# Tuning an antibody Fv against a TfoX N-terminal domain

The target is a bacterial TfoX N-terminal domain-containing protein: MKTPASSNRPRPDPEFPAWVCEQLAELPALKSRPMFGAHGLYSGETFFGIVWQGTLYFRTSPATVADYDAADAGWFQPNPQQALKTYREVPTKVLDHRATLVAWARRALVS

The starting binder is an antibody Fv: VH: EVQLQQSGAELVKPGASVKLSCTASGFSIYSYGMHWVKQRPEQGLEWIGRIDLRDRDLKYDPKFQGKATITADTSSNSAYLQLSSLTSEDTAVYYCSREQFVVGLDYWGQGTLVTVSA VL: DIQMTQSPSSLSASLGGKVTITCKASQDIYEFLAWYQHKPGKGPRLLIHYASFLQPGIPSRFSGSGSGRDYSFSISNLEPEDIATYYCLQILDSFTFGGGTKLEIK

The two are predicted to dock like this:
């Protein structure tokens, strides 16, 4: 079983949310909104991702979840008792390539 | 163990201001969002706003812009709600609450009754 | 701003029965919704978060469901202690309460 993301992770690079938004700037009406300790990502009115404690999570669907499983991506787990399994950690290899990251974000938008 | 203790009831005159306090124990207000909620007699709950000290974020429902001022002080582990230019519409119980990320408002104070009367 | 329309505004039911309360959001809120019980003289009590996750210590006869804009909350096996007003709260952005549902038991 894939280890869920934990609220005990070390405090991340404070510029990571801004960096994510820069990478995704070509998405229509990209916005980042605070969610207490996190940032919600929107394209227009469509919520598609979360940045929390230095980790980027995208909302998944039946059409996309297999790619996250193949990368052993963790779940978004804001507390020890519950994981929001619809949101999966974006793999490092995806983060390292802007075009791939944008493609994965667009798939999160259409779910 | 987590507790939010609110200041006592207030009887105030129209046009005055009042400052309500909410003291946390069992957690640091630096680590959780602190919210204020209003309930007028026989009415529902209305979200006023929140303060997030870690992200330096302060947000109000548009209905309370100019009416409410939310502040906090980590040294006393307390959040505050100031209401200005009081009218009879401000007569209500005011609750403070803690936000747990994703969960919502998980712990609440006992409420402070504010009565605005000439 | 996200509007929350809660129905019904009041309802009356028999002990041991089941009731269902709904909230409709003006836009998708992606299950970022909580349900509260509020009794006079006390602060509200969180029952359910993220649409369906039961809070520790809350009896399993309370349940929540929904997605998108449409959310439901149910109480089965109604007990006298369930007399209260119930509220939904969207927590996606700039928190918004539903109008509330006053529950009475006959």
């Amino acid at each position: 079983m894939k280890t869920p993301a934990s609220s005990n992770r070390p405090r991340p690079d404070p510029e990571f949310p801004a960096w994510v938004c820069e990478q995704l700037a070509e998405l229509p009406a990209l916005k980042s909104r605070p969610m207490f300790g996190a940032h919600g990502l929107y394209s227009g009115e469509t919520f598609f991702g979360i940045v929390w404690q230095g980790t980027l999570y995208f909302r998944t669907s039946p059409a996309t979840v297999a790619d996250y499983d193949a990368a052993d991506a963790g779940w978004f787990q804001p507390n020890p008792q519950q994981a929001l399994k619809t949101y999966r950690e974006v793999p490092t290899k995806v983060l390292d390539h802007r075009a791939t990251l944008v493609a994965w974000a667009r798939r999160a938008l259409v779910s | 163990e987590v507790q939010l203790q609110q200041s006592g009831a207030e009887l105030v005159k129209p046009g005055a201001s009042v400052k309500l306090s909410c003291t946390a124990s069992g957690f640091s207000i630096y680590s959780y969002g602190m919210h204020w909620v209003k309930q007028r007699p026989e009415q529902g709950l209305e979200w006023i706003g929140r303060i997030d000290l870690r992200d330096r974020d302060l947000k109000y429902d548009p209905k309370f812009q100019g009416k409410a001022t939310i502040t906090a002080d980590t040294s006393s582990n307390s959040a505050y709600l100031q209401l200005s230019s009081l009218t009879s519409e401000d007569t209500a119980v005011y609750y403070c609450s803690r936000e747990q990320f994703v969960v919502g408002l998980d712990y609440w104070g006992q409420g402070t009754l504010v009565t605005v009367s000439a | 701003d996200i509007q929350m329309t809660q129905s019904p505004s009041s309802l009356s039911a028999s002990l041991g029965g089941k009731v269902t309360i709904t909230c409709k959001a003006s836009q998708d809120i992606y299950e970022f919704l909580a349900w509260y019980q509020h009794k006079p003289g006390k602060g509200p009590r969180l029952l359910i978060h993220y649409a369906s996750f039961l809070q520790p210590g809350i009896p399993s006869r309370f349940s929540g469901s929904g997605s998108g804009r449409d959310y439901s909350f149910s109480i089965s096996n109604l007990e006298p202690e369930d007399i209260a007003t119930y509220y939904c709260l969207q927590i996606l952005d700039s928190f918004t309460f539903g109008g509330g549902t006053k529950l009475e038991i006959k």

The site combines strand residues, including R33, P34, M35, F47 and W52, with loop residues such as F36, F76, P78 and L84. At the start, CDR-H2 meets the stretch from P34 to G37, CDR-H3 lies against W52 and F76, and VL reaches R33, F47 and L84.

Binder residues carry a VH or VL prefix and are numbered sequentially along each chain; all others belong to the target. Every structure and binding effect here is computed, not measured in a laboratory.

## VL Y30E

Is VL Y30E predicted to bind more poorly than the starting design? Yes, far more poorly. In CDR-L1, VL Y30 hydrogen-bonds to the backbone of F47 and packs against F47 and R59. Glutamate might seem a good partner for that arginine, but the mutant has no reliable pose, suggesting that charge cannot substitute for the ring and its hydroxyl.

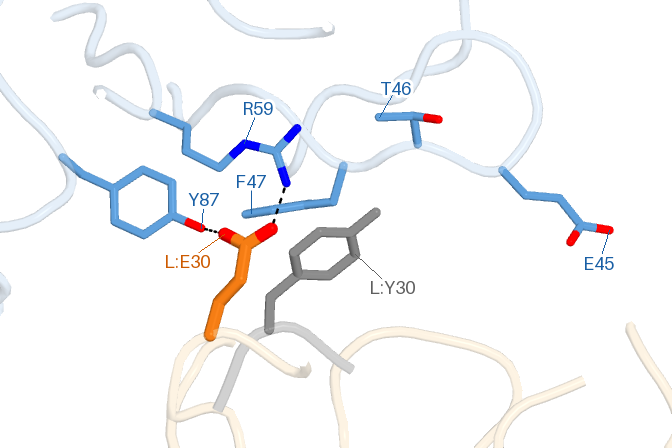
VL Y30E near F47 and R59, with the old side chain gray, the new one orange and target residues blue. The close-ups each come from a single predicted structure, whose polar contacts are dashed; only those that persist from model to model count as bonds in the text.

## VL Y30S/F32W

Does the model have VL Y30S/F32W attaching better? No, much less well, and without a dependable pose. Serine keeps a hydroxyl but lacks tyrosine's reach, while tryptophan enlarges the VL F32 ring that sits against M35 and F47. Either replacement could be responsible.

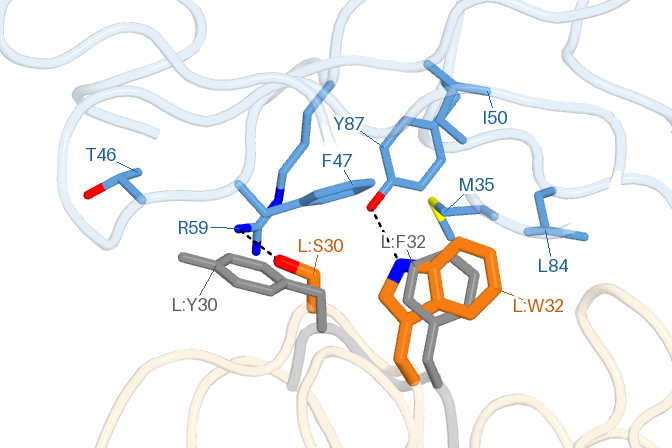
VL Y30S/F32W beside M35, F47 and R59.

## VH R50L with VL Y30D

Does VH R50L with VL Y30D raise the predicted affinity? No, it falls sharply, and the binder cannot be placed with confidence. Leucine cannot make the hydrogen bond from VH R50 to the P34 backbone, and aspartate removes the ring beside F47. The two effects cannot be separated.

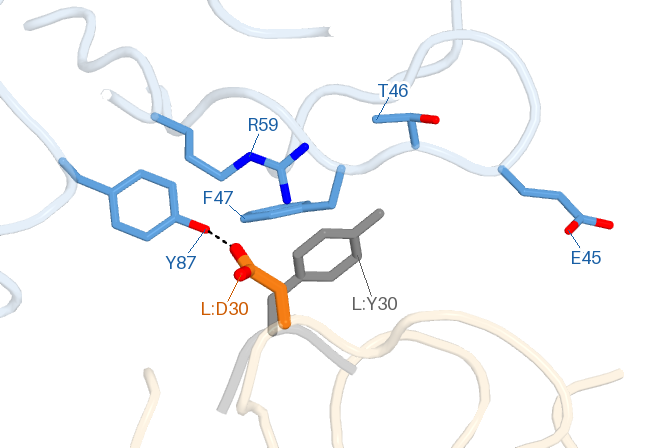
VL Y30D near F47 and R59.

## VH S31Q/R54Y

Is VH S31Q/R54Y expected to hold on as well as the starting design? No, less well. The original residues only graze F36 and G37. The glutamine brushes R9 and F36, the tyrosine rests on R11 and P12 near the target's N-terminus, and VH Y32 gains packing on F36. These added contacts do not explain the decline.

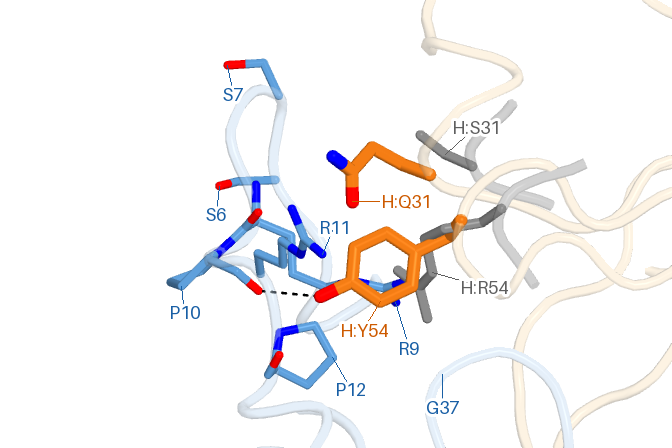
VH S31Q/R54Y with R9, R11, P12 and G37.

## VH V103E with VL F95S

What do VH V103E and VL F95S do to predicted binding? They improve it, and this mutant becomes the best design so far. Neither new residue touches the target steadily, although the old valine skimmed N79.

Elsewhere, the VL L92 backbone gains hydrogen bonds to R33 and Y42, VH D55 settles against P34, and VH F101 leaves P78. The benefit may be indirect, and neither replacement can claim it alone.

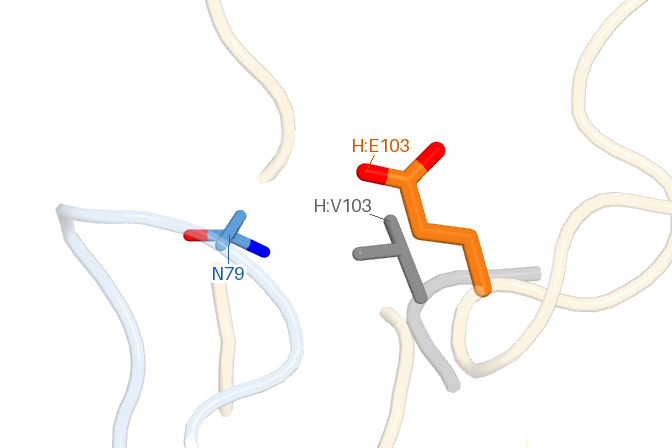
VH V103E beside N79.

## VH F101I

Is VH F101I predicted to bind more poorly than the best design so far? No, it binds more strongly in the model and is carried forward. In CDR-H3, phenylalanine contacts M35, A38, I50, W52 and F76. Isoleucine keeps W52 and F76 and picks up P78.

Meanwhile VH E103 hydrogen-bonds to N79, VL F32 packs on M35, and VH R50 no longer sits near the like-charged R33, though the VL L92 backbone bonds disappear. A smaller hydrophobic side chain may let its neighbors seat better.

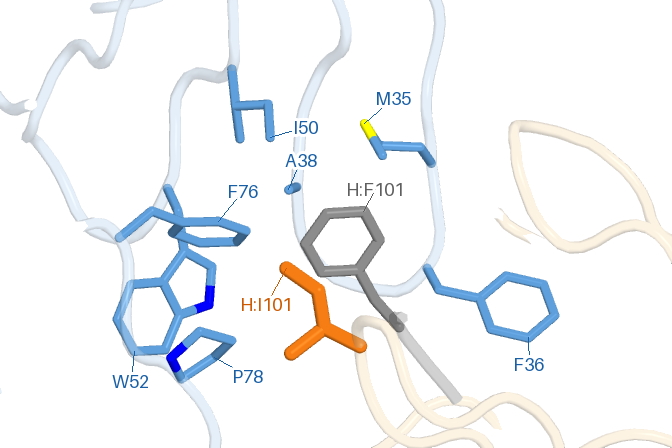
VH F101I among M35, W52, F76 and P78.

## VL Y50I/I91L

Is attachment expected to improve with VL Y50I/I91L? No, it gets much worse. VL I50 still meets L84, as the tyrosine did, but VL L91 gives up F36 and only grazes R33. The binder shifts, gaining contacts between CDR-L3 and Y42 and R33 while CDR-H3 loses packing on P78 and L84. Staying hydrophobic is apparently not enough.

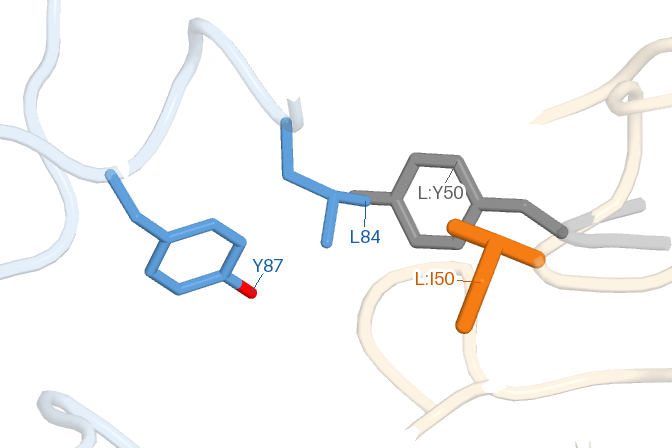
VL Y50I near L84 and Y87.

## VH Y32H/D57E

Does VH Y32H/D57E give better predicted affinity? Yes, and both replacements join the best design so far. VH position 32 has no steady target contact before or after. In CDR-H2, VH E57 packs against P34, which the shorter aspartate only brushed.

New packing also appears between VL F32 and Y87, VL H49 and Q82, and VL D93 and R33. Glutamate's extra reach is a plausible cause, but the histidine may contribute.

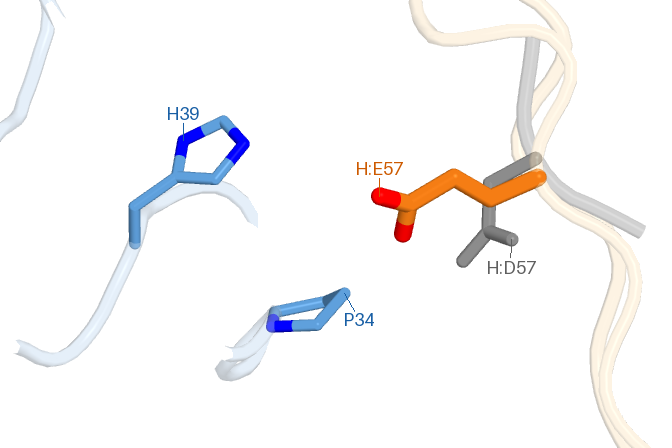
VH D57E beside P34 and H39.

## VL F32A/D93E

Does VL F32A/D93E hold on as well in the model? No, far less well, with no trustworthy pose. VL F32 by now nestles among M35, F47, L84 and Y87, a space alanine cannot fill. Glutamate keeps the charge of VL D93 but may misalign its salt bridge to R33. Either could hurt.

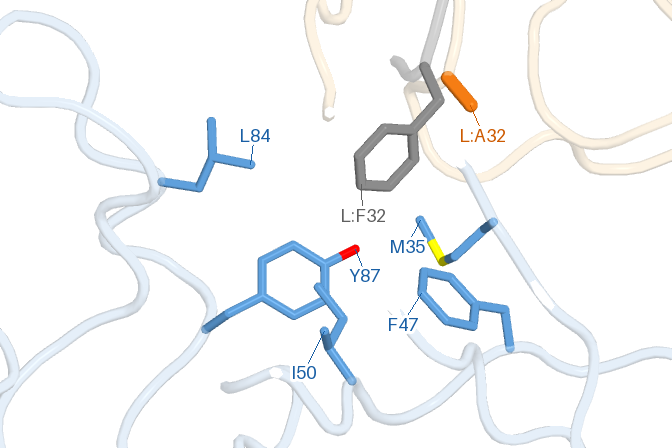
VL F32A among M35, F47, L84 and Y87.

## VL F32Y/Y50I

And the predicted effect of VL F32Y/Y50I? It impairs binding severely and leaves the pose uncertain. Tyrosine brings a hydroxyl to the largely nonpolar surroundings of VL F32, while isoleucine removes the VL Y50 ring from L84. Both positions border that leucine, so the disturbances may compound.

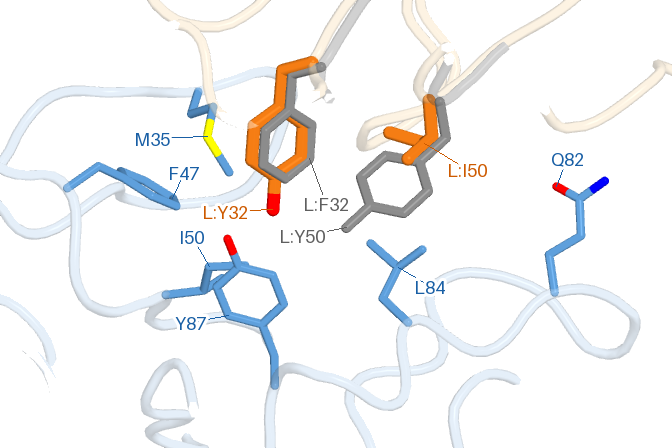
VL F32Y/Y50I around F47, L84 and Y87.

## VL F32D

Is VL F32D computed to bind more poorly? Yes, by a wide margin, and no convincing pose emerges. This single replacement shows that the position matters in itself. Aspartate probably both forfeits the ring's packing on M35, F47, L84 and Y87 and puts a charge against a greasy surface.

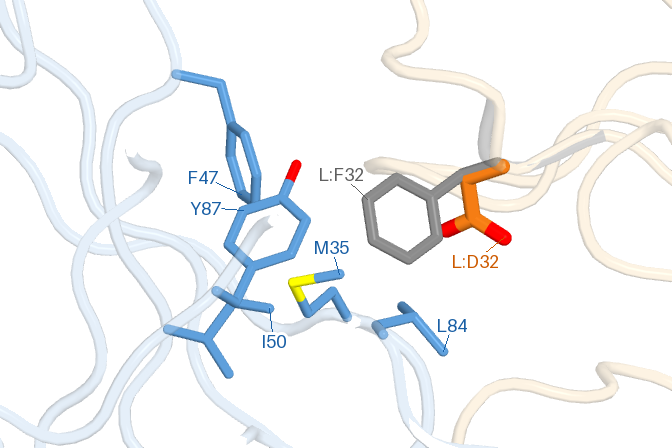
VL F32D, laid onto the earlier design's pose, with M35, F47, L84 and Y87.

## VL Y50F

Does the model favor attachment after VL Y50F? No, the mutant attaches less well. Phenylalanine packs on L84 as tyrosine does in CDR-L2, but VL F32 loses Y87. Only a hydroxyl has gone, so that group may help arrange this corner of the interface, even without a hydrogen bond to the target.

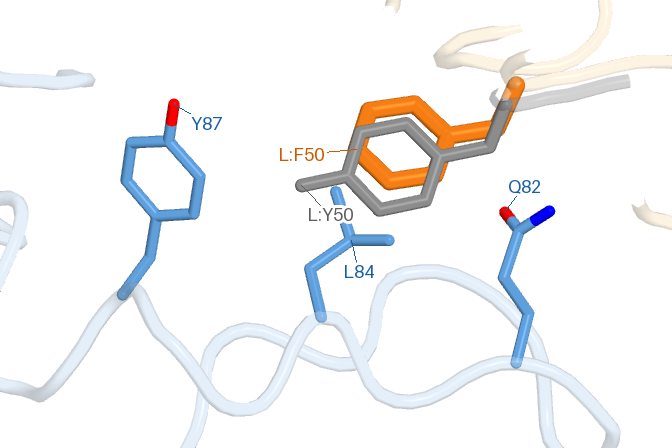
VL Y50F near Q82, L84 and Y87.

## VL I91L

Does VL I91L alone give better predicted affinity? No, poorer. Leucine keeps this CDR-L3 position against F36, yet VH E103 loses its hydrogen bond to N79 and VL D93 its packing on R33. The two side chains are isomers, which suggests that isoleucine's branching near the backbone matters to the wider fit.

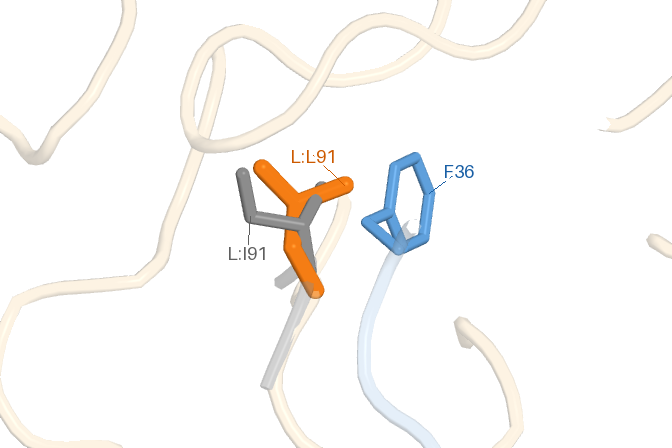
VL I91L beside F36.

## VH I101F

Is VH I101F, which restores the original residue, expected to hold on as well? No, less well. The ring reaches M35, A38 and I50 again and keeps F36, W52 and F76, but it gives up P78, and VH V102 loses F76. This agrees with the earlier comparison: phenylalanine touches more of the target, yet isoleucine seems to fit better.

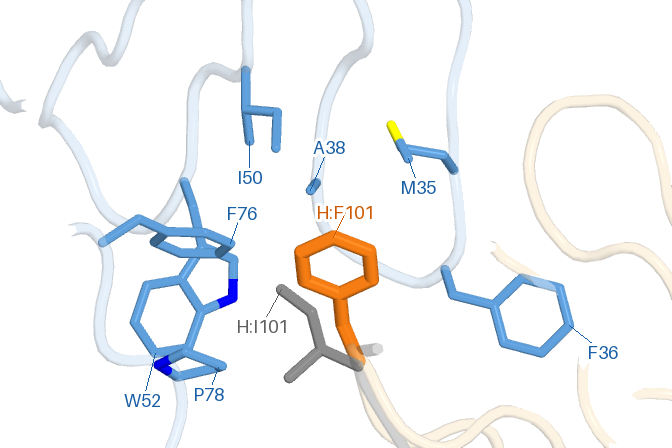
VH I101F among F36, W52, F76 and P78.

## VH E57L with VL Y30E

How does predicted binding respond to VH E57L with VL Y30E? It drops steeply, and the pose is unresolved. Leucine could in principle cover P34 as VH E57 does, but the tyrosine at F47 and R59 is gone again. VL Y30E was very damaging alone, so this says little about the leucine.

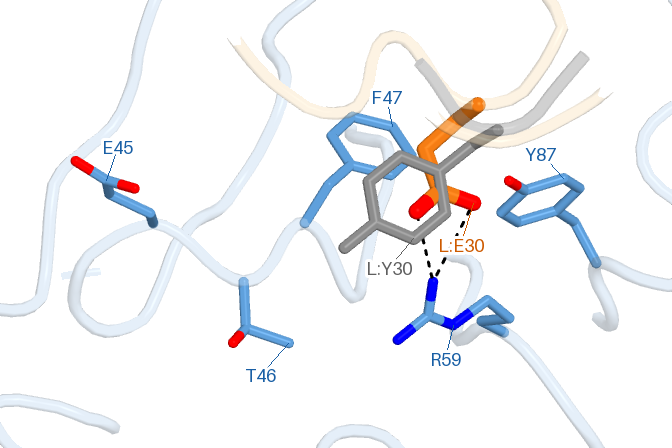
VL Y30E with F47 and R59.

## VH R54P with VL I91F

Is VH R54P with VL I91F predicted to bind more poorly? Yes, much more poorly. VH position 54 has no steady target contact either way, though proline could distort its loop. VL F91 leaves F36 and only skims R33, perhaps because the ring is too bulky.

The binder shifts. VH H32 takes up F36 as VH H35 loses it, VH E99 loses its hydrogen bond to the G37 backbone, VH I101 leaves W52, and VH R50 comes up against the positive R33.

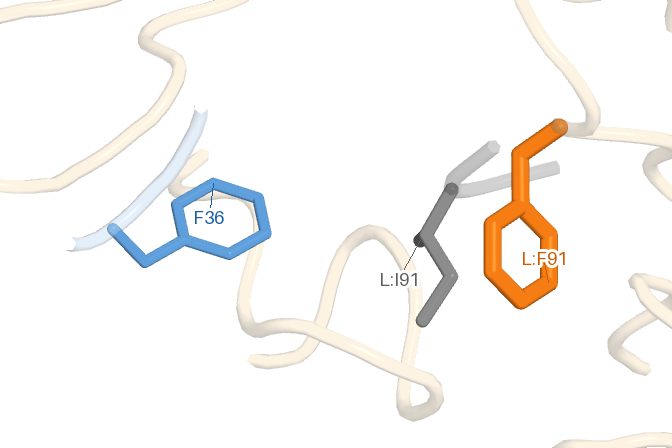
VL I91F beside F36.

## VH G104L with VL F53T

Should VH G104L with VL F53T attach better, according to the model? No, far less well. The glycine in CDR-H3 lies just within reach of F36, whereas leucine packs on Q82. VL F53 had covered Q82, and threonine merely brushes A83.

The pose moves: VH E99 trades the G37 backbone for that of F36, VH H35 loses F36, and VH V102 loses P78. The added bulk, the missing ring or both may be responsible.

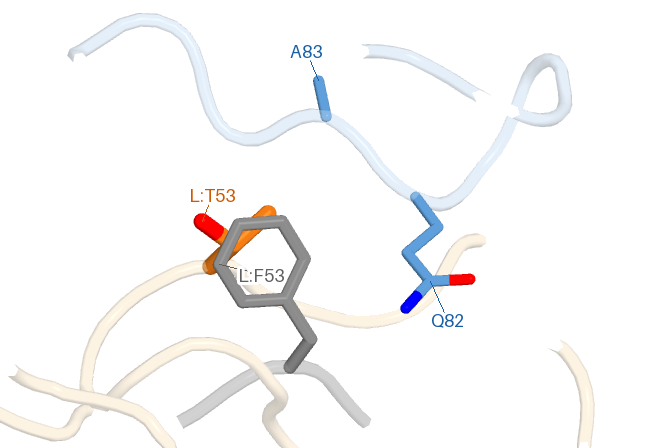
VL F53T near Q82 and A83.

## VL L92V/D93W

Does VL L92V/D93W improve the predicted affinity? No, it is far poorer. VL L92 packs on F47, while the shorter valine only grazes P34, M35 and Y42. Tryptophan still lies against R33 but cannot form aspartate's salt bridge. Both losses could contribute.

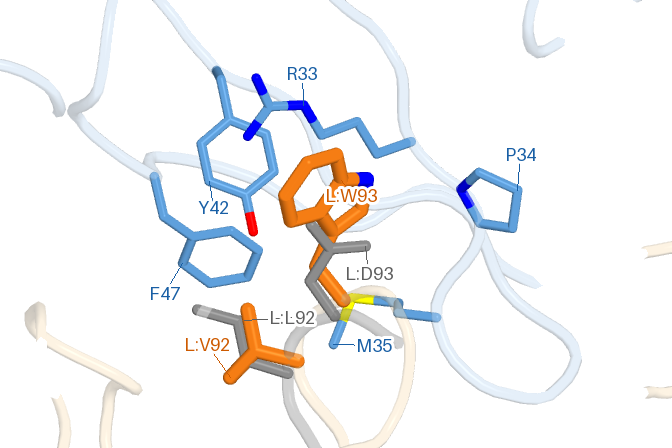
VL L92V/D93W with R33, Y42 and F47.

## The best design

The best design overall carries VH Y32H/D57E/F101I/V103E and VL F95S. It is predicted to bind far better than the start, with a confidently modelled interface.

Its sequence is: VH: EVQLQQSGAELVKPGASVKLSCTASGFSIYSHGMHWVKQRPEQGLEWIGRIDLRDRELKYDPKFQGKATITADTSSNSAYLQLSSLTSEDTAVYYCSREQIVEGLDYWGQGTLVTVSA VL: DIQMTQSPSSLSASLGGKVTITCKASQDIYEFLAWYQHKPGKGPRLLIHYASFLQPGIPSRFSGSGSGRDYSFSISNLEPEDIATYYCLQILDSSTFGGGTKLEIK

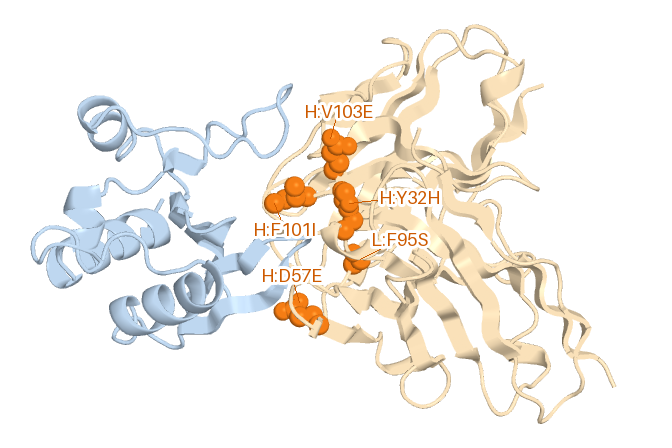
The final complex, with the target pale blue, the binder pale orange and side chains that differ from the start as orange spheres.

## What this target wants

The predictions favor keeping the VL aromatics: tyrosine at VL 30 for F47 and R59, phenylalanine at VL 32 for the patch of M35, F47, L84 and Y87, and tyrosine at VL 50 beside L84.

They also favor compact aliphatic side chains, with isoleucine at VH 101 against W52, F76 and P78, and at VL 91 against F36. In the final model, VH H35, VH E99 and VH L105 also surround F36, VH V102 covers F76, P78 and L84, and VL L92 meets F47.

Acidic side chains appear useful where they have a suitable partner: VL D93 with R33, VH E99 with the G37 backbone, VH E103 with N79, and VH E57 along P34. None of these was tested alone.

The predictions argue against acids in place of the CDR-L1 rings and, less directly, against bulk at VL 91 or VH 104. Even conservative replacements can cost predicted affinity here, and extra contacts do not guarantee a better fit.